# Tuning a nanobody against ferrous iron transport protein A

The target was ferrous iron transport protein A from Burkholderiales, a small protein associated with bacterial iron uptake. The site lay where a strand runs beside helices. All structures and outcomes here were computed, not measured in experiments.

Target sequence: MRPEVSVPVTLDDALLRQPLQVDGIDVTGAPPEWATWLSDIGFVPGERVMLLHRAAMGGDPLVARIGLSTFALRRAEAACIQVSVPAGA

Starting nanobody: DVQLVESGGGLVQAGGSLRVSCAASGRTFSINSMGWFRQAPGKEREFVAAILWISGSTYYADSVKGRFTISRDSAKNTVYLQMNSLKPEDTAVYYCAAGRTFHPFDPGDESLIDYWGQGTQVTVSS

This is the structural model for those sequences.
Amino acid sequence: MRPEVSVPVTLDDALLRQPLQVDGIDVTGAPPEWATWLSDIGFVPGERVMLLHRAAMGGDPLVARIGLSTFALRRAEAACIQVSVPAGA
Amino acid sequence: DVQLVESGGGLVQAGGSLRVSCAASGRTFSINSMGWFRQAPGKEREFVAAILWISGSTYYADSVKGRFTISRDSAKNTVYLQMNSLKPEDTAVYYCAAGRTFHPFDPGDESLIDYWGQGTQVTVSS
């Protein structure tokens, strides 16, 4: 029996309530200033992140916790945030 | 459970300055952002400025960038809006707003505003 495990590459594909960490920001195909904006509010490598809510069946906006803060993001914005399962998770 | 009280509004001549304040009380520990919206007579309420509670990052509507500055005194749970180079089109009721969730790419999204103040009138005469 093989466990079903989803390991998202970006925050917009994350499972709800899955503990994750930020690996980096990739704005390829997005406005380049979004990288600074996302990092300024806490989306920096090593920071803990979790997807809390989706507004509709997979739609916009998403709600995410980063550190102690909670933000609403569109899927395109969340797609810029690279994530992985933390070690020891 | 959170109350927002604005003060500092008034009448000022064009080119002048005014500072409005908003004090938060009650269950304020869950607030992620505070800020200001304004509504002129006959117009829809519009975003003015916001400040994030943790990071201190600030956001401004294009119409006020370079003229208005939002700031916070965390010891007093108070936000300030310093309004410089005021124009008659800045005349409005200014509402304090606070939210538990913030949309950094759409700070004017009122659906995320959990608490509103009563508003303070700012009138800019020519």

Numbering is sequential along each chain, without antibody conventions. At the start, the binder's CDR3 paired its backbone with target Thr70 and Ala72, while CDR1 and CDR2 touched neighbouring residues. Substitutions always refer to the binder, and each trial was compared with the best design so far, the parent sequence.

## Trial 1: asparagine 32 to threonine, threonine 101 to isoleucine

Asn32 touched target Ser69 and hydrogen-bonded to the Thr70 backbone; Thr101 lay against target Thr70, Phe71 and Ala72. Given both substitutions, the binder was predicted to bind far worse. No reliable pose emerged, so contacts could not explain why.

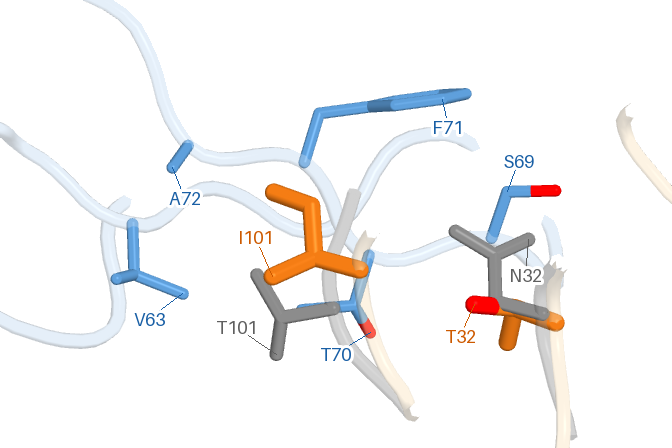
Threonine 101 to isoleucine and asparagine 32 to threonine, overlaid on the parent's pose near target Ser69 to Ala72, with old side chains gray, new ones orange and target residues blue. In every panel, a dashed line is a polar contact in that particular model; the text goes by what most predictions agree on, which may be fewer bonds.

## Trial 2: leucine 52 to proline, serine 57 to arginine

Leu52 rested on target Ile41 and Phe71, while Ser57 grazed Asp40 and Ile41. Predicted affinity fell sharply, leaving the placement uncertain. Proline may have distorted CDR2.

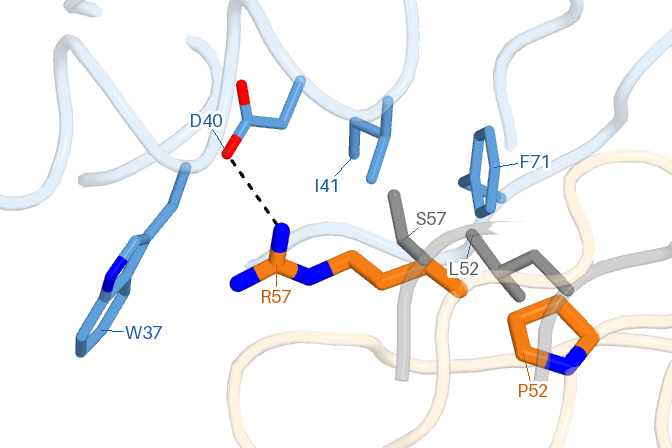
Serine 57 to arginine and leucine 52 to proline, near target Asp40, Ile41 and Phe71.

## Trial 3: phenylalanine 29 to serine, asparagine 32 to threonine

Phe29 had no consistent target contact; Asn32 met target Ser69 and Thr70. The pair strongly disfavored modelled binding and gave no dependable pose. Phe29 may have supported CDR1 from within.

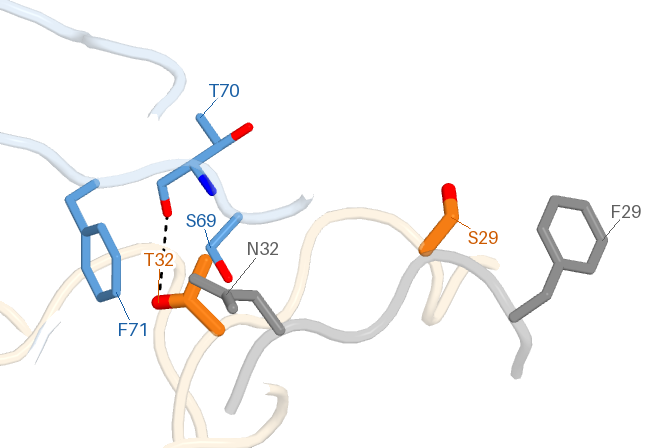
Asparagine 32 to threonine and phenylalanine 29 to serine, near target Ser69 to Phe71.

## Trial 4: isoleucine 54 to leucine, threonine 101 to histidine

Ile54 brushed target Ser69, and Thr101 sat against the target strand. This binder was expected to bind far worse. Its pose was unresolved, though histidine might have crowded the strand.

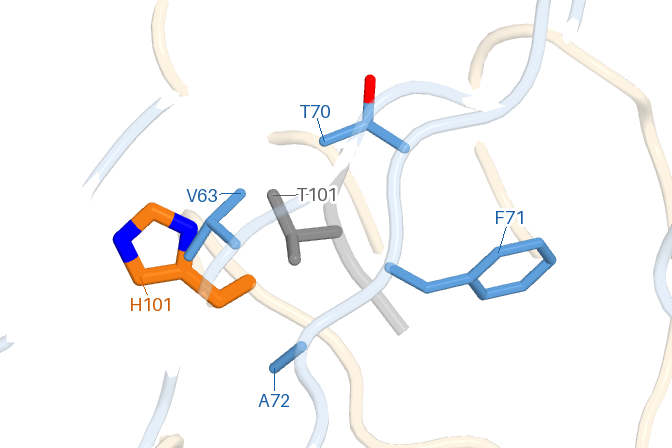
Threonine 101 to histidine, near target Val63, Thr70 and Ala72.

## Trial 5: leucine 52 to tyrosine, tyrosine 59 to leucine, proline 104 to phenylalanine, phenylalanine 105 to histidine

Leu52 and Pro104 shared target Ile41 and Phe71, Tyr59 skimmed Ile41, and Phe105 met Trp34, Trp37, Leu38, Leu73 and Glu77. Computed affinity dropped steeply, without a credible pose. Reshaping so much hydrophobic packing probably spoiled the fit.

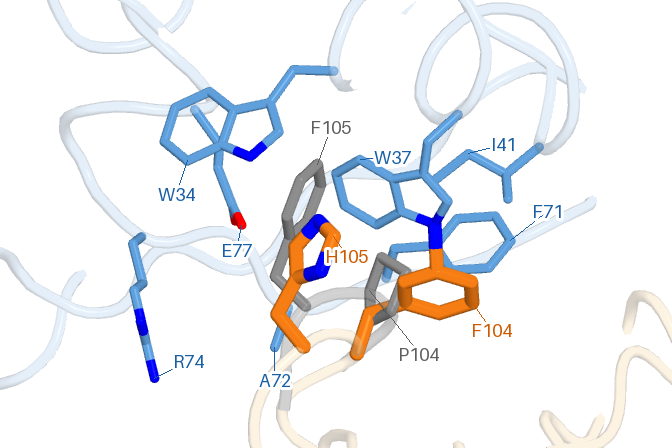
Proline 104 to phenylalanine and phenylalanine 105 to histidine, near target Trp34, Trp37 and Phe71.

## Trial 6: tyrosine 59 to aspartate, histidine 103 to phenylalanine

Tyr59 grazed target Ile41; His103 hydrogen-bonded to the target's Ala72 backbone and touched Leu73 and Arg74. The substitutions heavily disfavored predicted binding. With no trustworthy pose, the cause stayed unclear.

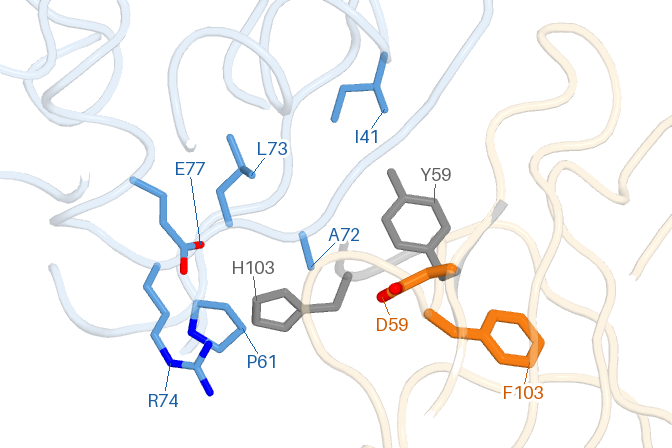
Histidine 103 to phenylalanine and tyrosine 59 to aspartate, overlaid on the parent's pose near target Ile41, Ala72 and Arg74.

## Trial 7: tyrosine 59 to phenylalanine, phenylalanine 102 to leucine, aspartate 106 to asparagine, leucine 112 to methionine

Phe102 paired with the target strand and leaned on Phe71, and Asp106 formed a salt bridge with target Arg74. Tyr59 and Leu112 brushed target Ile41 and Ala72, respectively. The variant was predicted to bind far worse and could not be placed reliably. Losing the ring or the charge may have contributed.

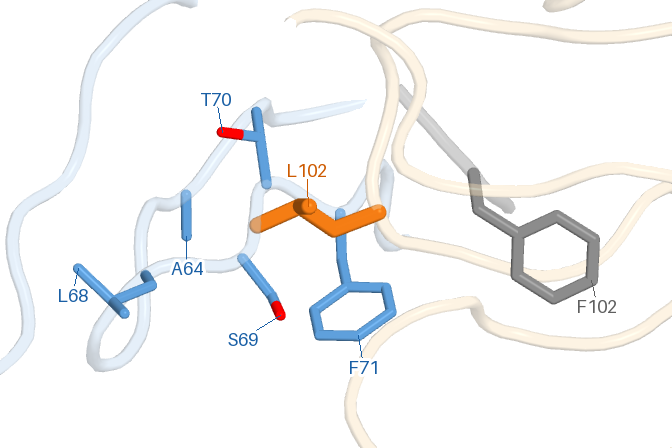
Phenylalanine 102 to leucine, overlaid on the parent's pose near target Leu68 to Phe71.

## Trial 8: asparagine 32 to threonine, isoleucine 54 to asparagine

Both old residues touched target Ser69, Ile54 only lightly, and Asn32 bonded to the Thr70 backbone. Predicted affinity rose greatly, and this became the parent sequence.

Thr32 kept those contacts and added target Phe71, while Asn54 hydrogen-bonded to Ser69. Threonine's methyl group and asparagine's amide plausibly suited this partly polar edge. Thr32 had also appeared in trials 1 and 3, so its partners evidently mattered.

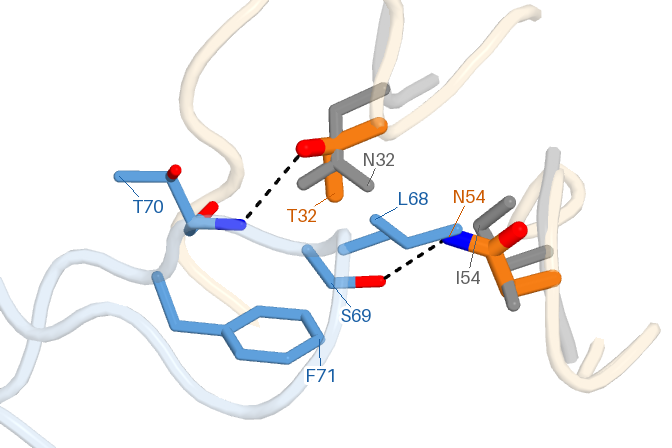
Asparagine 32 to threonine and isoleucine 54 to asparagine, near target Leu68 to Phe71.

## Trial 9: isoleucine 31 to threonine, glycine 99 to serine, threonine 101 to isoleucine, histidine 103 to serine

Ile31 and Gly99 made no lasting target contact. Thr101 lay along the target strand, and His103 engaged target Ala72 and Arg74. The set favored modelled binding and was carried forward.

Ile101 reached target Val63 in place of Phe71, Ser103 merely grazed Ala72, and Thr31 and Ser99 stayed uninvolved. Binder Pro104 traded target Ile41 for Trp37, while Phe105 shifted from the tryptophans toward Pro61 and Arg74. Hydrophobic contact with Val63 may have helped, but only in context, since Ile101 also featured in trial 1.

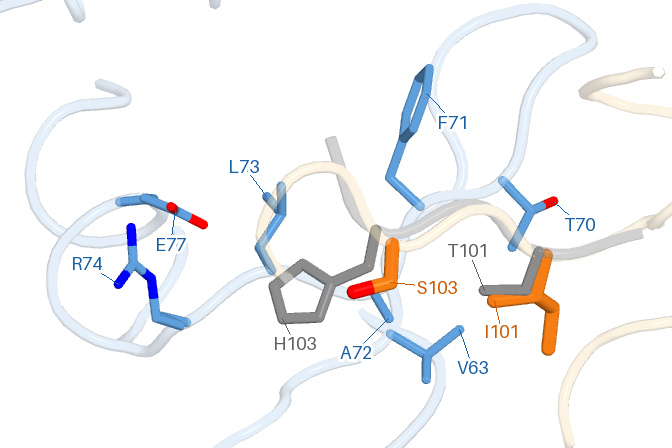
Threonine 101 to isoleucine and histidine 103 to serine, near target Val63, Ala72 and Arg74.

## Trial 10: serine 103 to tyrosine, proline 104 to glutamine

Ser103 skimmed target Ala72; Pro104 nestled against Trp37, Phe71 and Leu73. The binder was expected to bind far worse, and no convincing pose appeared. Flexible, polar glutamine probably suited that greasy patch poorly.

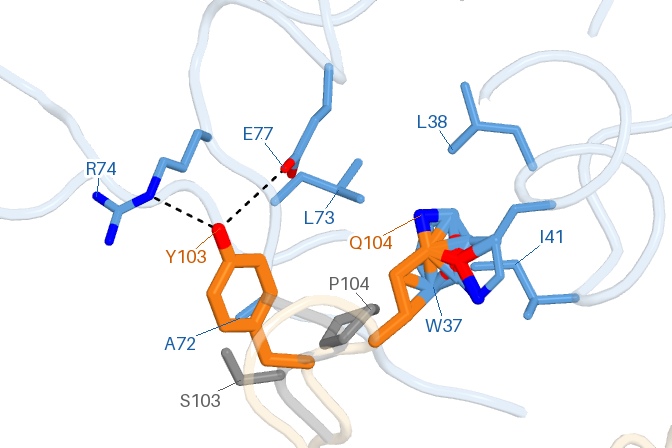
Proline 104 to glutamine and serine 103 to tyrosine, near target Trp37, Leu73 and Arg74.

## Trial 11: threonine 32 to glutamate, serine 55 to tyrosine

Thr32 contacted target Ser69, Thr70 and Phe71; Ser55 brushed Asp40 and Ile41. Computed affinity fell a long way. Glu32 hydrogen-bonded to Ser69 and Thr70 but lost Phe71. Tyr55 met Ile41, which binder Leu52 no longer touched. The added contacts apparently did not repay the disturbed packing.

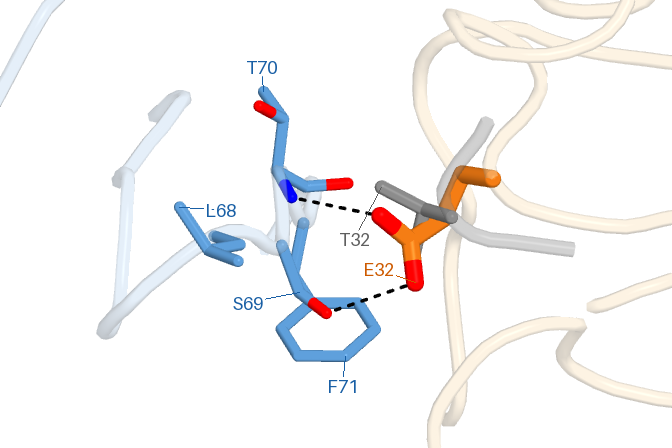
Threonine 32 to glutamate, near target Ser69 to Phe71.

## Trial 12: threonine 32 to alanine, proline 104 to asparagine

Thr32 bonded to the target's Thr70 backbone, and both residues touched target Phe71. The pair strongly disfavored predicted binding, leaving no settled pose. Alanine lacks the hydroxyl, and asparagine likely loosened the CDR3 turn.

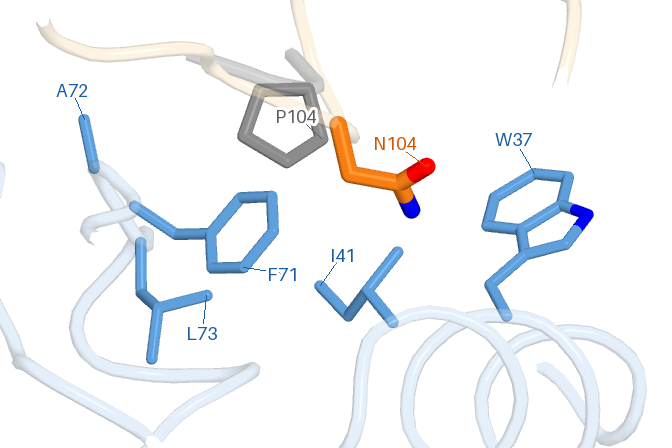
Proline 104 to asparagine, near target Trp37, Phe71 and Leu73.

## Trial 13: phenylalanine 102 to glycine, proline 104 to arginine

Phe102 paired with target Thr70 and Ala72, and it shared Phe71 with Pro104. This variant was predicted to bind far worse, with its position undetermined. Both substitutions plausibly cost rigidity and hydrophobic packing.

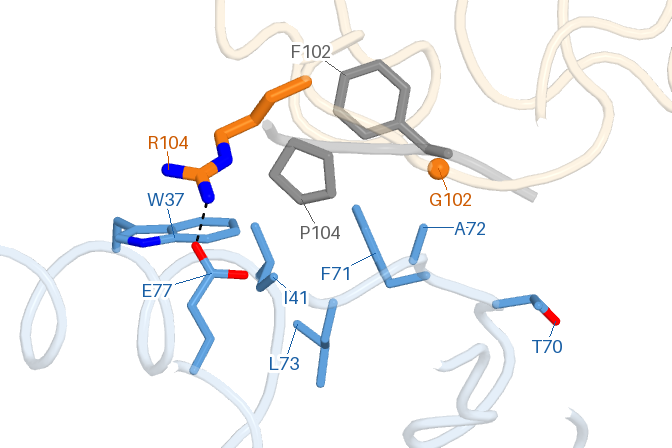
Proline 104 to arginine and phenylalanine 102 to glycine, near target Trp37, Phe71 and Ala72.

## Trial 14: threonine 32 to asparagine, phenylalanine 105 to valine

Thr32 met target Ser69 to Phe71, while Phe105 covered Pro61, Ala72, Leu73 and Arg74. Modelled affinity dropped sharply. Asn32 kept Thr70 and Phe71 but lost Ser69, and Val105 retained only Arg74, suggesting valine was too small.

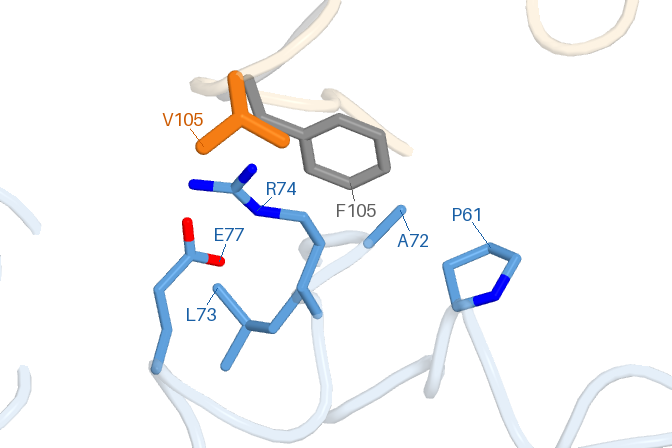
Phenylalanine 105 to valine, near target Pro61, Leu73 and Arg74.

## Trial 15: leucine 52 to asparagine, serine 55 to isoleucine, tyrosine 59 to glutamate, leucine 112 to alanine

Leu52 rested on target Ile41 and Phe71. Ser55 and Tyr59 grazed the Ile41 area, and Leu112 grazed target Ala72. Together the substitutions heavily disfavored computed binding and yielded no reliable pose. Polar groups beside Ile41 may have been costly.

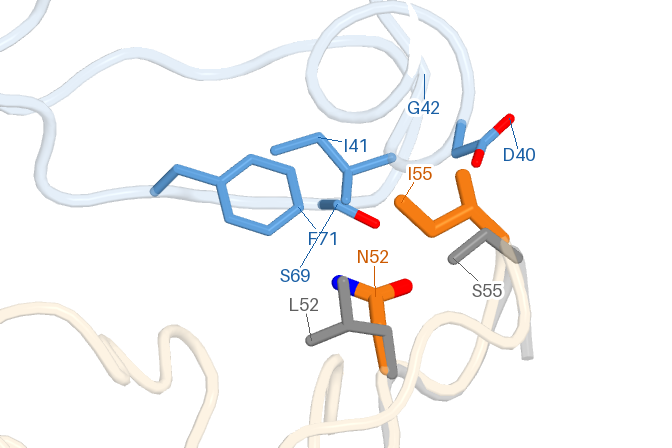
Leucine 52 to asparagine and serine 55 to isoleucine, overlaid on the parent's pose near target Asp40, Ile41 and Phe71.

## Trial 16: asparagine 54 to tryptophan, tyrosine 59 to valine

Asn54 hydrogen-bonded to target Ser69, and Tyr59 brushed Ile41. With these substitutions the binder was predicted to bind better, and it became the parent sequence.

Trp54 lay against target Leu68 and hydrogen-bonded to its backbone, a double role that suits an indole. Val59 met target Trp37. Binder Ser57 gained Trp37 and Asp40, Pro104 gained a backbone hydrogen bond to Trp37, and Phe105 left Pro61 and Arg74. The smaller valine may have let the helix sit closer, though neither substitution was tested alone.

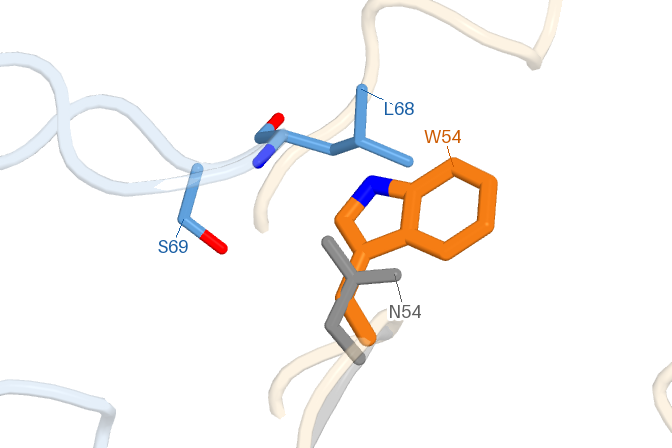
Asparagine 54 to tryptophan, near target Leu68 and Ser69.

## Trial 17: serine 55 to leucine, serine 57 to asparagine, serine 103 to asparagine, aspartate 106 to tyrosine

Ser57 touched target Trp37 and Asp40, bonding to the latter's backbone. Ser55 skimmed target Asp40 and Ile41, Ser103 skimmed Ala72, and Asp106 no longer had a steady partner. Predicted affinity fell steeply.

Leu55 reached Ile41, Asn103 touched Ala72, and Tyr106 found nothing. Asn57 kept only its hydrogen bond. Binder Val59's packing and Pro104's bond to Trp37 disappeared, as did Trp54's bond to Leu68. The larger side chains may have pushed the partners apart.

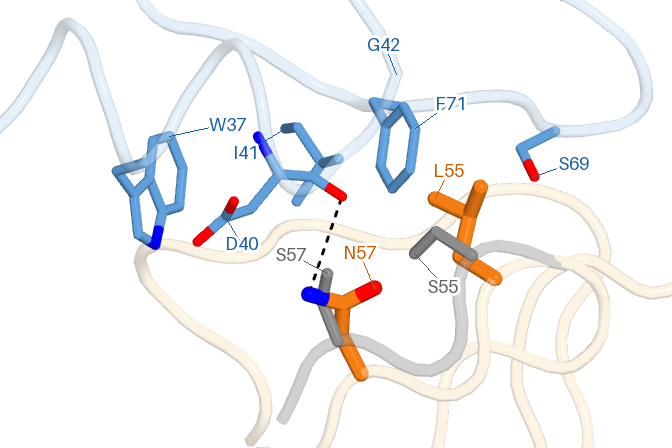
Serine 55 to leucine and serine 57 to asparagine, near target Trp37, Asp40 and Ile41.

## Trial 18: leucine 52 to isoleucine, serine 57 to asparagine

Leu52 contacted target Ile41 and Phe71, and Ser57 contacted Trp37 and Asp40. The pair disfavored modelled binding. Ile52 preserved leucine's contacts, but Asn57 lost Trp37 and the Asp40 hydrogen bond, and binder Pro104 lost its bond to Trp37. Again, serine seemed the better fit against the helix.

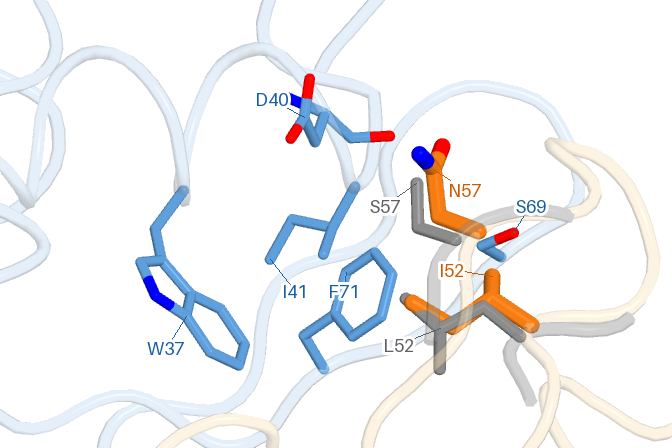
Serine 57 to asparagine and leucine 52 to isoleucine, near target Trp37, Asp40 and Phe71.

## Trial 19: tryptophan 54 to leucine, phenylalanine 105 to lysine

Trp54 engaged target Leu68, while Phe105 sat among Trp34, Trp37, Leu38, Leu73 and Glu77. This binder was expected to bind far worse. Leu54 still touched Leu68 but lacked the hydrogen bond, Lys105 retained only Trp37 and Glu77, and binder Ser57 and Val59 lost their helix packing. A charged chain was probably a poor substitute for the ring.

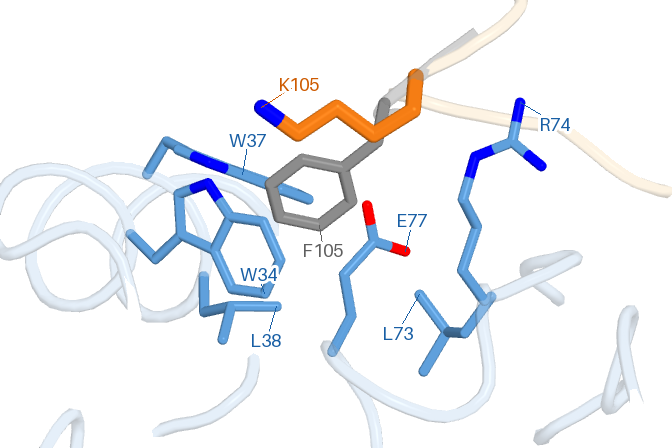
Phenylalanine 105 to lysine, near target Trp34, Trp37 and Glu77.

## The final design

The best design came from trial 16 and included the changes carried from trials 8 and 9. It had a confidently modelled interface and was predicted to bind far better than the starting nanobody.

Final nanobody: DVQLVESGGGLVQAGGSLRVSCAASGRTFSTTSMGWFRQAPGKEREFVAAILWWSGSTVYADSVKGRFTISRDSAKNTVYLQMNSLKPEDTAVYYCAASRIFSPFDPGDESLIDYWGQGTQVTVSS

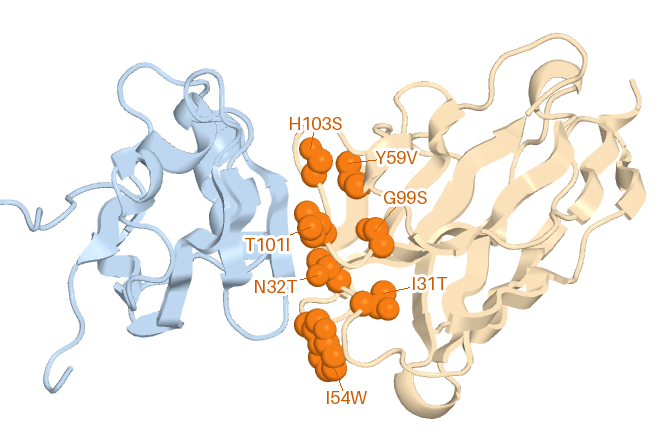
The final complex, with the target pale blue, the binder pale orange and side chains differing from the start as orange spheres.

## What this target wants

Substitutions always came in groups, so preferences at single positions are inferences. The predictions favored a hydrophobic CDR3: Ile101 against target Val63, Phe102 pairing its backbone with target Thr70 and Ala72, rigid Pro104 among Trp37, Ile41, Phe71 and Leu73, and a large aromatic Phe105 beside Trp34, Trp37 and Leu38.

Around that core, they favored side chains that both pack and hydrogen-bond: Thr32 at the target strand, Trp54 at target Leu68 and small Ser57 at target Asp40. Aliphatic Leu52 covered target Ile41 and Phe71, and compact Val59 met Trp37.

The predictions argued against replacing binder Phe102, Pro104 or Phe105, enlarging Ser55 or Ser57, and putting polar groups at position 52 or acidic ones at 59.